The target is a lipoprotein from Gammaproteobacteria.

Target sequence: MRPLTRLVPLALLLLAGCAGPLPQPDPQMAWVELRSAPANTLLAERLDGERLSDGRYFQVTPGRHVLEVRFQYELYGGSGGGGGGFGEPVQINCYQQVVYDGFEAGRRYRLEVRPQLRRALALLSDERGEVVARSNFQTSRCPPY

Starting antibody Fv, with heavy (HC) and light (LC) chains each numbered sequentially: VH: DVQLQESGPSLVKPSQTLSLTCSVTGDSVRRNIWSWIRKFPGNRLEYMGYVISRRNAYYNPSLKSRISITRDTSKNQYYLDLNSVTTEDTATYYCANEDLEYWGQGTLVTVSA VL: DIVLTQSPATLSVTPGNSVSLSCRASQSIYYDLHWYQQKSHESPRLLIKYATNRESGIPSRFRGRGRGTRFRLSINSVETEDFGMYFCQQSDTRPLTFGGGTKLEIK

Computed backbone of the complex, before any changes:
Amino acid sequence: MRPLTRLVPLALLLLAGCAGPLPQPDPQMAWVELRSAPANTLLAERLDGERLSDGRYFQVTPGRHVLEVRFQYELYGGSGGGGGGFGEPVQINCYQQVVYDGFEAGRRYRLEVRPQLRRALALLSDERGEVVARSNFQTSRCPPY
Amino acid sequence: DVQLQESGPSLVKPSQTLSLTCSVTGDSVRRNIWSWIRKFPGNRLEYMGYVISRRNAYYNPSLKSRISITRDTSKNQYYLDLNSVTTEDTATYYCANEDLEYWGQGTLVTVSA
Amino acid sequence: DIVLTQSPATLSVTPGNSVSLSCRASQSIYYDLHWYQQKSHESPRLLIKYATNRESGIPSRFRGRGRGTRFRLSINSVETEDFGMYFCQQSDTRPLTFGGGTKLEIK
């Protein structure tokens, strides 16, 4: 095994956004794409309590599912984050859960996550852009408190 | 800027259904979550509920069997229906967005024989 | 339901003086407390979100603080346009609930 000591780990980190192609959608399942502002981090974390190995999307069977994402953003200005001050951004790192019981085979959905100061709001939309579910109120709150 | 405006009758008889319309401009009803709130005489505010989609709404348990919140995305409007009203439903009714940042001007509805 | 108790019910103040309004929650609501002003014949106007975050266009004399169960709204150097009703509102738990209000009136 030859160590690529110069660049193999660092080059892989620099190319993290160049991960392999997304899998082809299974026509018997629903596909959920993830969306947030480019400066934020949004990853699929768990499906129905089970940790996912590929955080770029959800693919779910028809019916009811619990989608959990990990969402990171920065909060600027004032003391909104309970730890930040003027001039220093506060890192907000939170998990958002969305429950939807109407996933249909062969359909595409979008899970968009937006910051709302000390909360995040996750909105699930169908192919027509209609919002069909939102994040749970209890999980929409993001530490640090 | 988002603007909301309530419309509907100002007088409703007991046992009838109170029906109100909220017209939304500056935002799309289809892409967001929309609320109804009312203010009773004596300055008590009550959150009534919200609508997300045709099959996804939340209603305050105090109103659960009497309330329906619906929408018409082609008209960019959403609606409040409150059935079996009594004089205790006399209030100023407001439409608002999800986080209650934008409010309509309010419409007073009186329930009286 | 989470009960929000505002005190005092009425607060009389001479313009130029400072005041502080109290809101207490029946259980912890973390920072999920918002403040509104409502003048006669007007809709509620959002002043402060999440206990401390002033809305755009709200004068800096309005300041919010607190977390958990105890919250305050301060108005430094009250101006004549500040008289009216003030409500707190929580968004931690459904149904969303409002306090009973504090009437700020001229002394």

All structures and binding effects described here are computed, and none is measured.

The first mutant has phenylalanine in place of HC Asn56, which hydrogen-bonds to the backbone of target Val132, and tryptophan in place of HC Glu98, which forms a salt bridge with target Arg134. The pair is predicted to destabilize the complex greatly. No reliable binding mode emerges, plausibly because neither aromatic can reproduce the polar interaction it replaces.

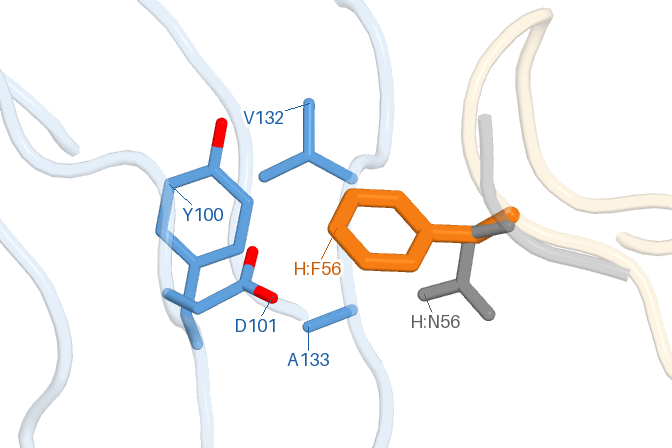
Phenylalanine in place of HC Asn56, overlaid on the earlier pose near target Asp101 and Val132, with the old side chain gray, the new one orange and the target blue. Each close-up shows one of several predicted models, with close polar atoms joined by dashes; the description keeps to bonds found in a majority of the models.

Next come aspartate in place of HC Asn56 and tryptophan in place of LC Tyr50, which rests against target Leu117 and Arg119. The result is a steep decline in predicted binding, with no dependable pose. Aspartate lacks the amide hydrogen-bond donor and tryptophan may be too bulky; either could be responsible.

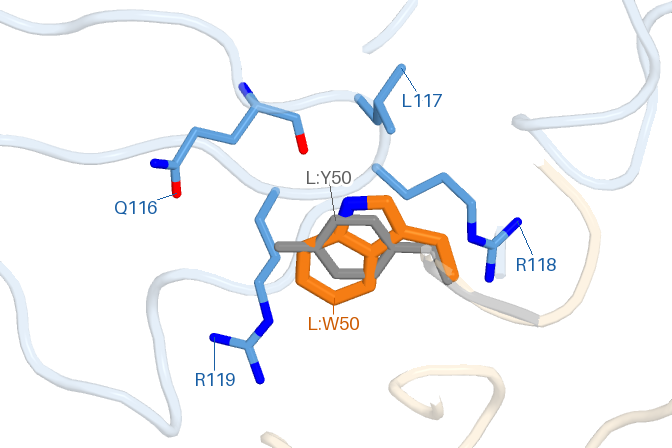
Tryptophan in place of LC Tyr50, overlaid on the earlier pose near target Leu117 and Arg119.

With histidine in place of LC Asn53, which contacts target Leu117, the binder is expected to bind more tightly, and this mutant becomes the incumbent. The ring keeps that contact and may cover the leucine better. Elsewhere, HC Tyr50 meets target Arg134, HC Glu98 hydrogen-bonds to target Gln116, and LC Leu96 reaches target Phe137.

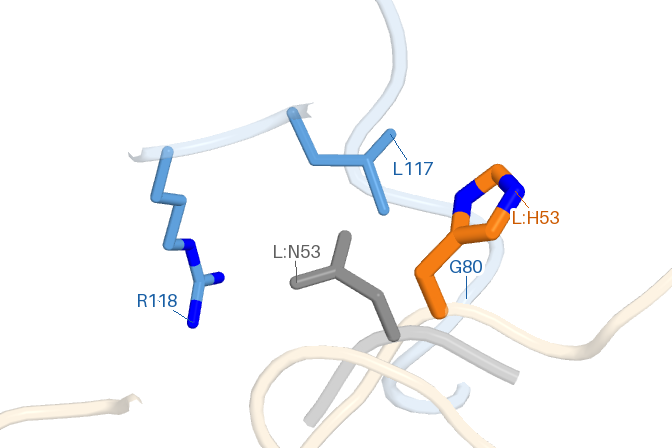
Histidine in place of LC Asn53, beside target Leu117.

Two of those contacts are probed by tyrosine in place of HC Glu98 and methionine in place of LC Leu96. The mutant is expected to fall far short of the incumbent, and its placement is uncertain. Losing the carboxylate that pairs with target Arg134 is a likely cause, although methionine may contribute.

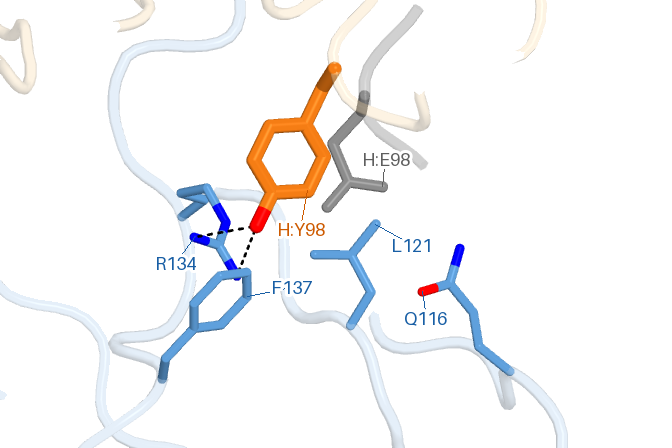
Tyrosine in place of HC Glu98, near target Gln116 and Arg134.

Phenylalanine in place of LC Asp32 alters a CDR-L1 residue salt-bridged to target Arg119. The computed verdict is strongly detrimental. This mutation alone leaves the model without a convincing complex, suggesting that the arginine needs a small acidic partner.

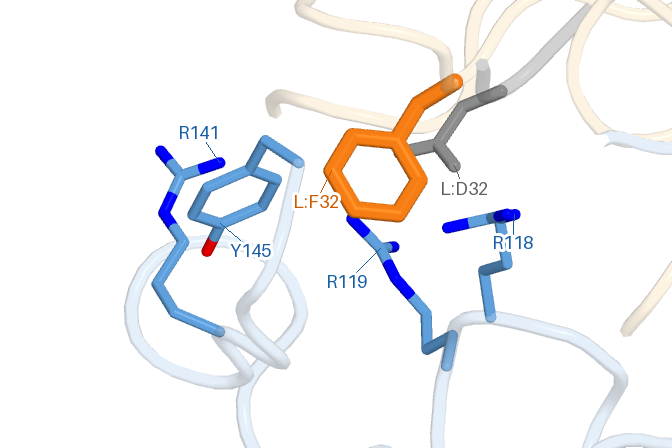
Phenylalanine in place of LC Asp32, near target Arg119 and Arg141.

Phenylalanine in place of LC Tyr31, which lies against target Arg118 and Tyr145, is combined with lysine in place of LC Ser91, which grazes target Phe137. This mutant is predicted to bind less strongly. The phenylalanine retains only Arg118, and HC Glu98 loses its hydrogen bond to target Gln116. The lysine brushes target Arg119 and Phe137, so charge repulsion may compound the missing hydroxyl.

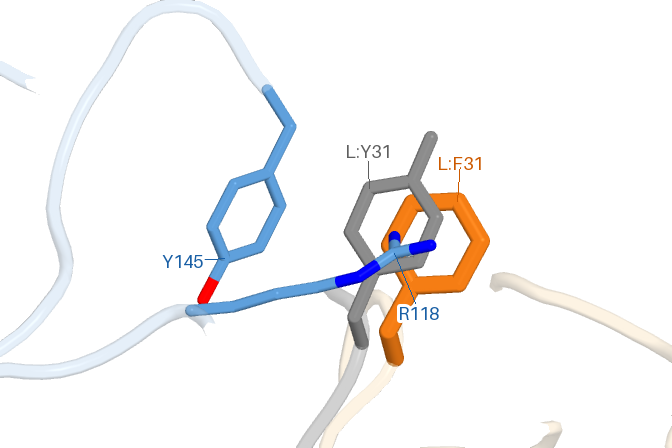
Phenylalanine in place of LC Tyr31, with target Arg118 and Tyr145.

Isoleucine in place of HC Tyr50 removes a ring lying against target Arg134 and Phe137. Predicted stability is essentially unchanged. Isoleucine makes no lasting target contact and neighboring HC residues lose some packing, while HC Glu98 settles against Arg134. The ring appears dispensable, but the incumbent stays.

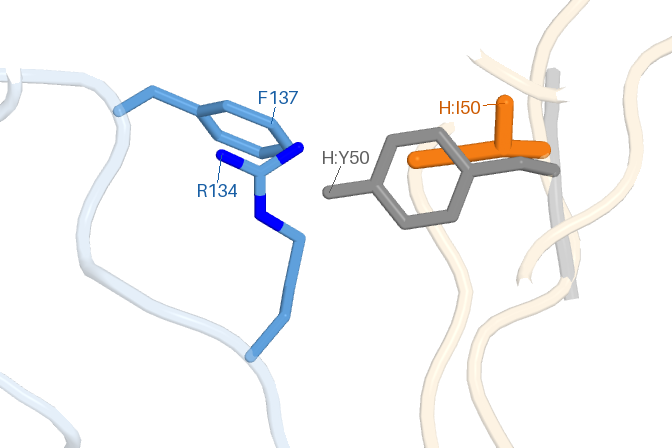
Isoleucine in place of HC Tyr50, near target Arg134 and Phe137.

Another mutant carries leucine in place of HC Ile33, which contacts target Leu123 and Arg134, and glutamate in place of HC Asn56, the partner of target Val132. Modelled binding declines sharply, and no pose is well supported. Glutamate, like the other replacements for Asn56, cannot donate a side-chain hydrogen bond, though each was tested alongside a second mutation.

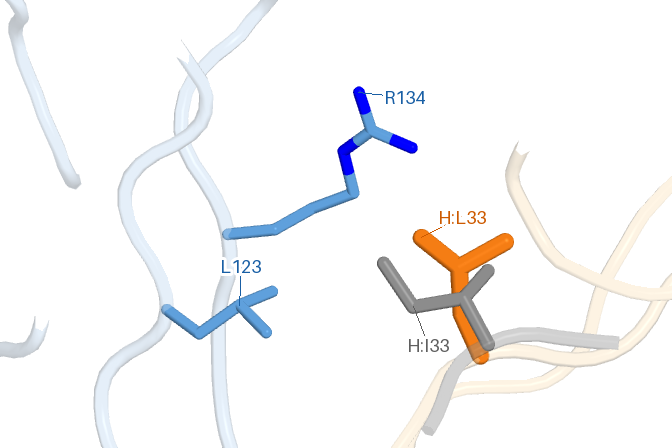
Leucine in place of HC Ile33, near target Leu123 and Arg134.

Phenylalanine in place of HC Ser53, which skims target Glu130 through Val132, accompanies asparagine in place of LC Tyr50, the ring against target Leu117 and Arg119. The binder is expected to bind far less tightly and cannot be placed with confidence. Crowding at the first site or lost packing at the second could explain this.

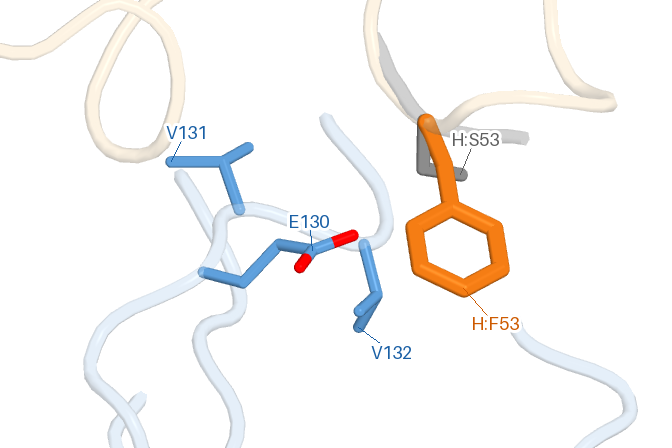
Phenylalanine in place of HC Ser53, near target Glu130, Val131 and Val132.

Glycine in place of LC Tyr31 and serine in place of LC Asp32 alter the residues facing target Arg118, Tyr145 and Arg119. The mutant is expected to trail the incumbent by a wide margin. Only faint contacts with Tyr145 and Arg119 remain at these positions. A new hydrogen bond from LC Arg67 to the backbone of target Pro144 apparently cannot offset the lost ring and salt bridge.

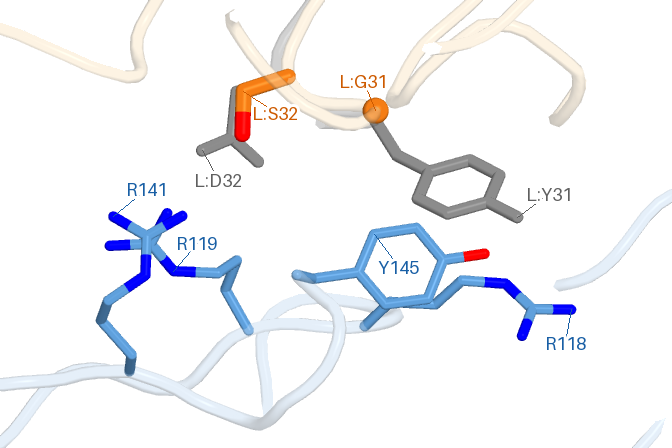
Glycine and serine in place of LC Tyr31 and Asp32, with target Arg118, Arg119 and Tyr145.

In CDR-L2, leucine in place of LC Arg54, which grazes target Ser79, is paired with aspartate in place of LC Glu55, which has no stable target contact. The computed effect is inconsequential, and the incumbent stands. Neither new residue engages the target, consistent with a peripheral location.

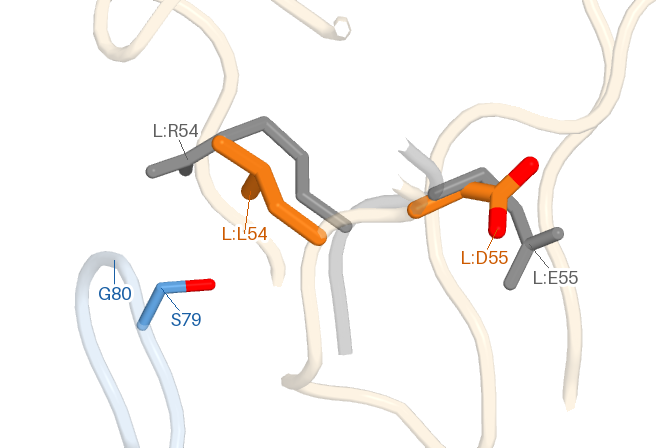
Leucine and aspartate in place of LC Arg54 and Glu55, near target Ser79 and Gly80.

Glutamate in place of LC Tyr30, which contacts target Arg141, comes with leucine in place of LC Arg94, which contacts target Phe137. The mutant is predicted to bind more strongly and becomes the incumbent. Leucine keeps the Phe137 contact, while glutamate only brushes target Tyr145. HC Asn32 gains a hydrogen bond to target Arg114, and LC Asp92 loses its salt bridge with Arg141. Leucine may suit the aromatic ring while removing positive charge near an arginine-rich surface, but its effect is not isolated.

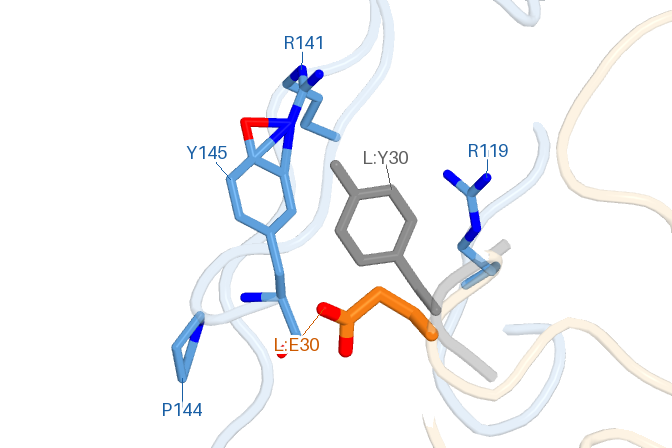
Glutamate in place of LC Tyr30, near target Arg141 and Tyr145.

Glutamine in place of LC His53, against target Leu117, is joined by asparagine in place of LC Asp92, now only lightly touching target Phe137. Together they are predicted to destabilize the complex severely. Glutamine still meets Leu117, asparagine grazes target Arg119 and Phe137, and the HC Asn32 hydrogen bond disappears. These modest changes do not explain so large a drop.

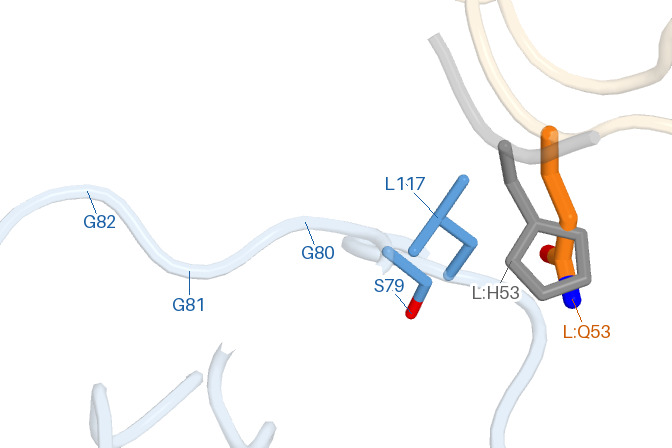
Glutamine in place of LC His53, near target Gly80 and Leu117.

Tyrosine in place of LC Glu30, which brushes target Tyr145, restores the original residue, alongside alanine in place of the noncontacting LC Glu55. Predicted binding improves, making this the incumbent. The tyrosine now rests against Tyr145, alanine stays clear of the target, and HC Asn32 loses its bond to target Arg114. Aromatic packing may explain the gain, though alanine could contribute indirectly.

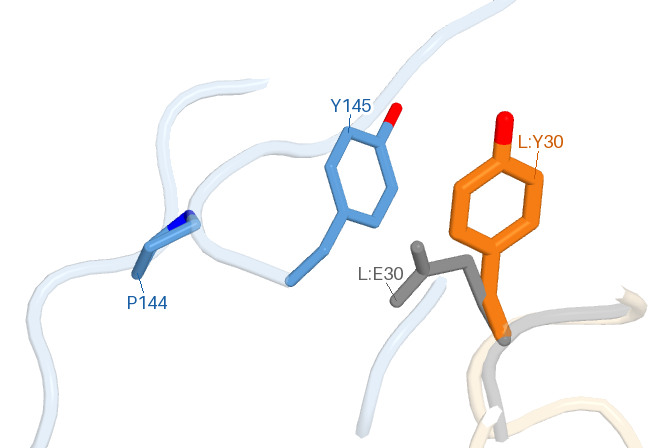
Tyrosine in place of LC Glu30, beside target Pro144 and Tyr145.

With aspartate in place of HC Tyr50, which lies against target Arg134, the binder is expected to bind much less tightly. No credible pose is found, despite the apparent charge complementarity. Since isoleucine was tolerated earlier, the cost may lie in burying a charge more than in losing the ring.

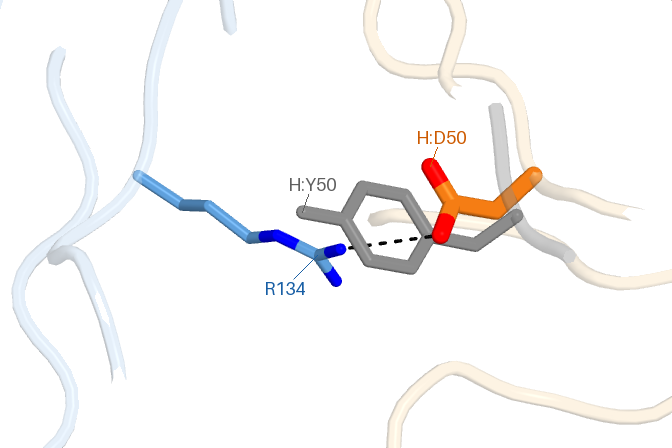
Aspartate in place of HC Tyr50, near target Arg134.

Lysine in place of the same HC Tyr50 is combined with isoleucine in place of HC Arg55, which skims target Asp101. The mutant is expected to fall well below the incumbent, and its binding mode is unresolved. Lysine could repel target Arg134, and the result fits an intolerance of charge here, although the second mutation clouds that inference.

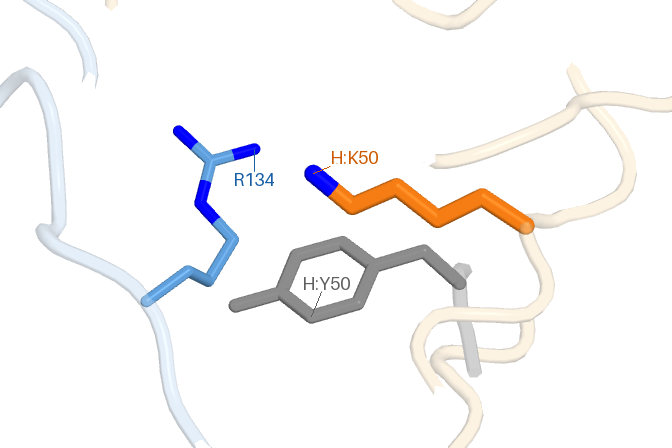
Lysine in place of HC Tyr50, near target Arg134.

Methionine in place of HC Arg31 changes a residue in light contact with target Leu123, Gly129 and Val131. The computed effect is negligible, and the incumbent is retained. Methionine still grazes Gly129 and Val131, and LC Thr93 gains contact with target Gln138. The charge at this edge position seems to matter little.

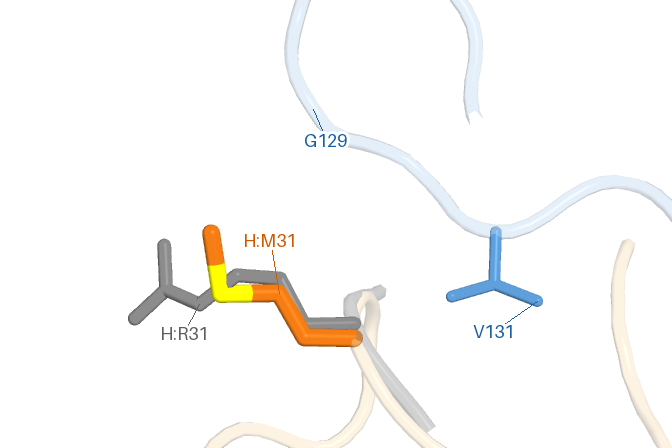
Methionine in place of HC Arg31, near target Gly129 and Val131.

The best design overall carries histidine in place of LC Asn53, alanine in place of LC Glu55 and leucine in place of LC Arg94. It has a confidently modelled interface and is predicted to bind far better than the starting antibody.

Final sequence: VH: DVQLQESGPSLVKPSQTLSLTCSVTGDSVRRNIWSWIRKFPGNRLEYMGYVISRRNAYYNPSLKSRISITRDTSKNQYYLDLNSVTTEDTATYYCANEDLEYWGQGTLVTVSA VL: DIVLTQSPATLSVTPGNSVSLSCRASQSIYYDLHWYQQKSHESPRLLIKYATHRASGIPSRFRGRGRGTRFRLSINSVETEDFGMYFCQQSDTLPLTFGGGTKLEIK

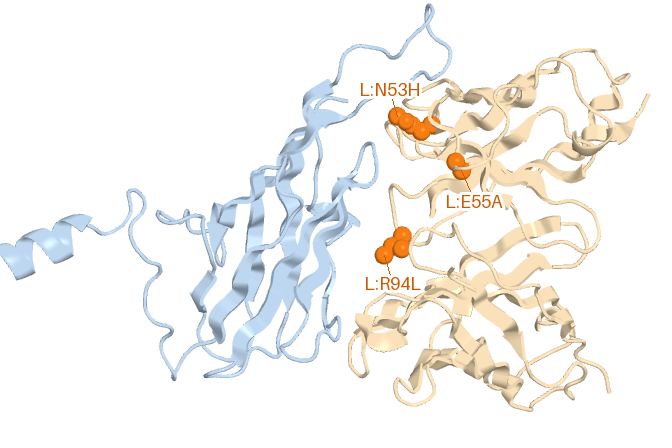
The final complex, with the target pale blue, the binder pale orange and side chains differing from the start as orange spheres.

Against this target, the predictions favor acidic partners for its arginines: LC Asp32 for Arg119 and, on evidence from paired mutations, HC Glu98 for Arg134. They favor tyrosines at LC positions 30, 31 and 50, covering target Tyr145 and Leu117 through Arg119, with LC His53 against Leu117 and LC Leu94 and Leu96 against Phe137. The HC side appears to need the Asn56 amide at the backbone of target Val132. HC Arg30, Ile33, Ile52 and Arg71 also hold the target between Arg128 and Arg134, though none was varied alone.

The predictions argue against trading these salt bridges for aromatic bulk, stripping down CDR-L1, or placing a charge at HC position 50. Peripheral sites such as HC position 31 and LC positions 54 and 55 appear to offer the most freedom.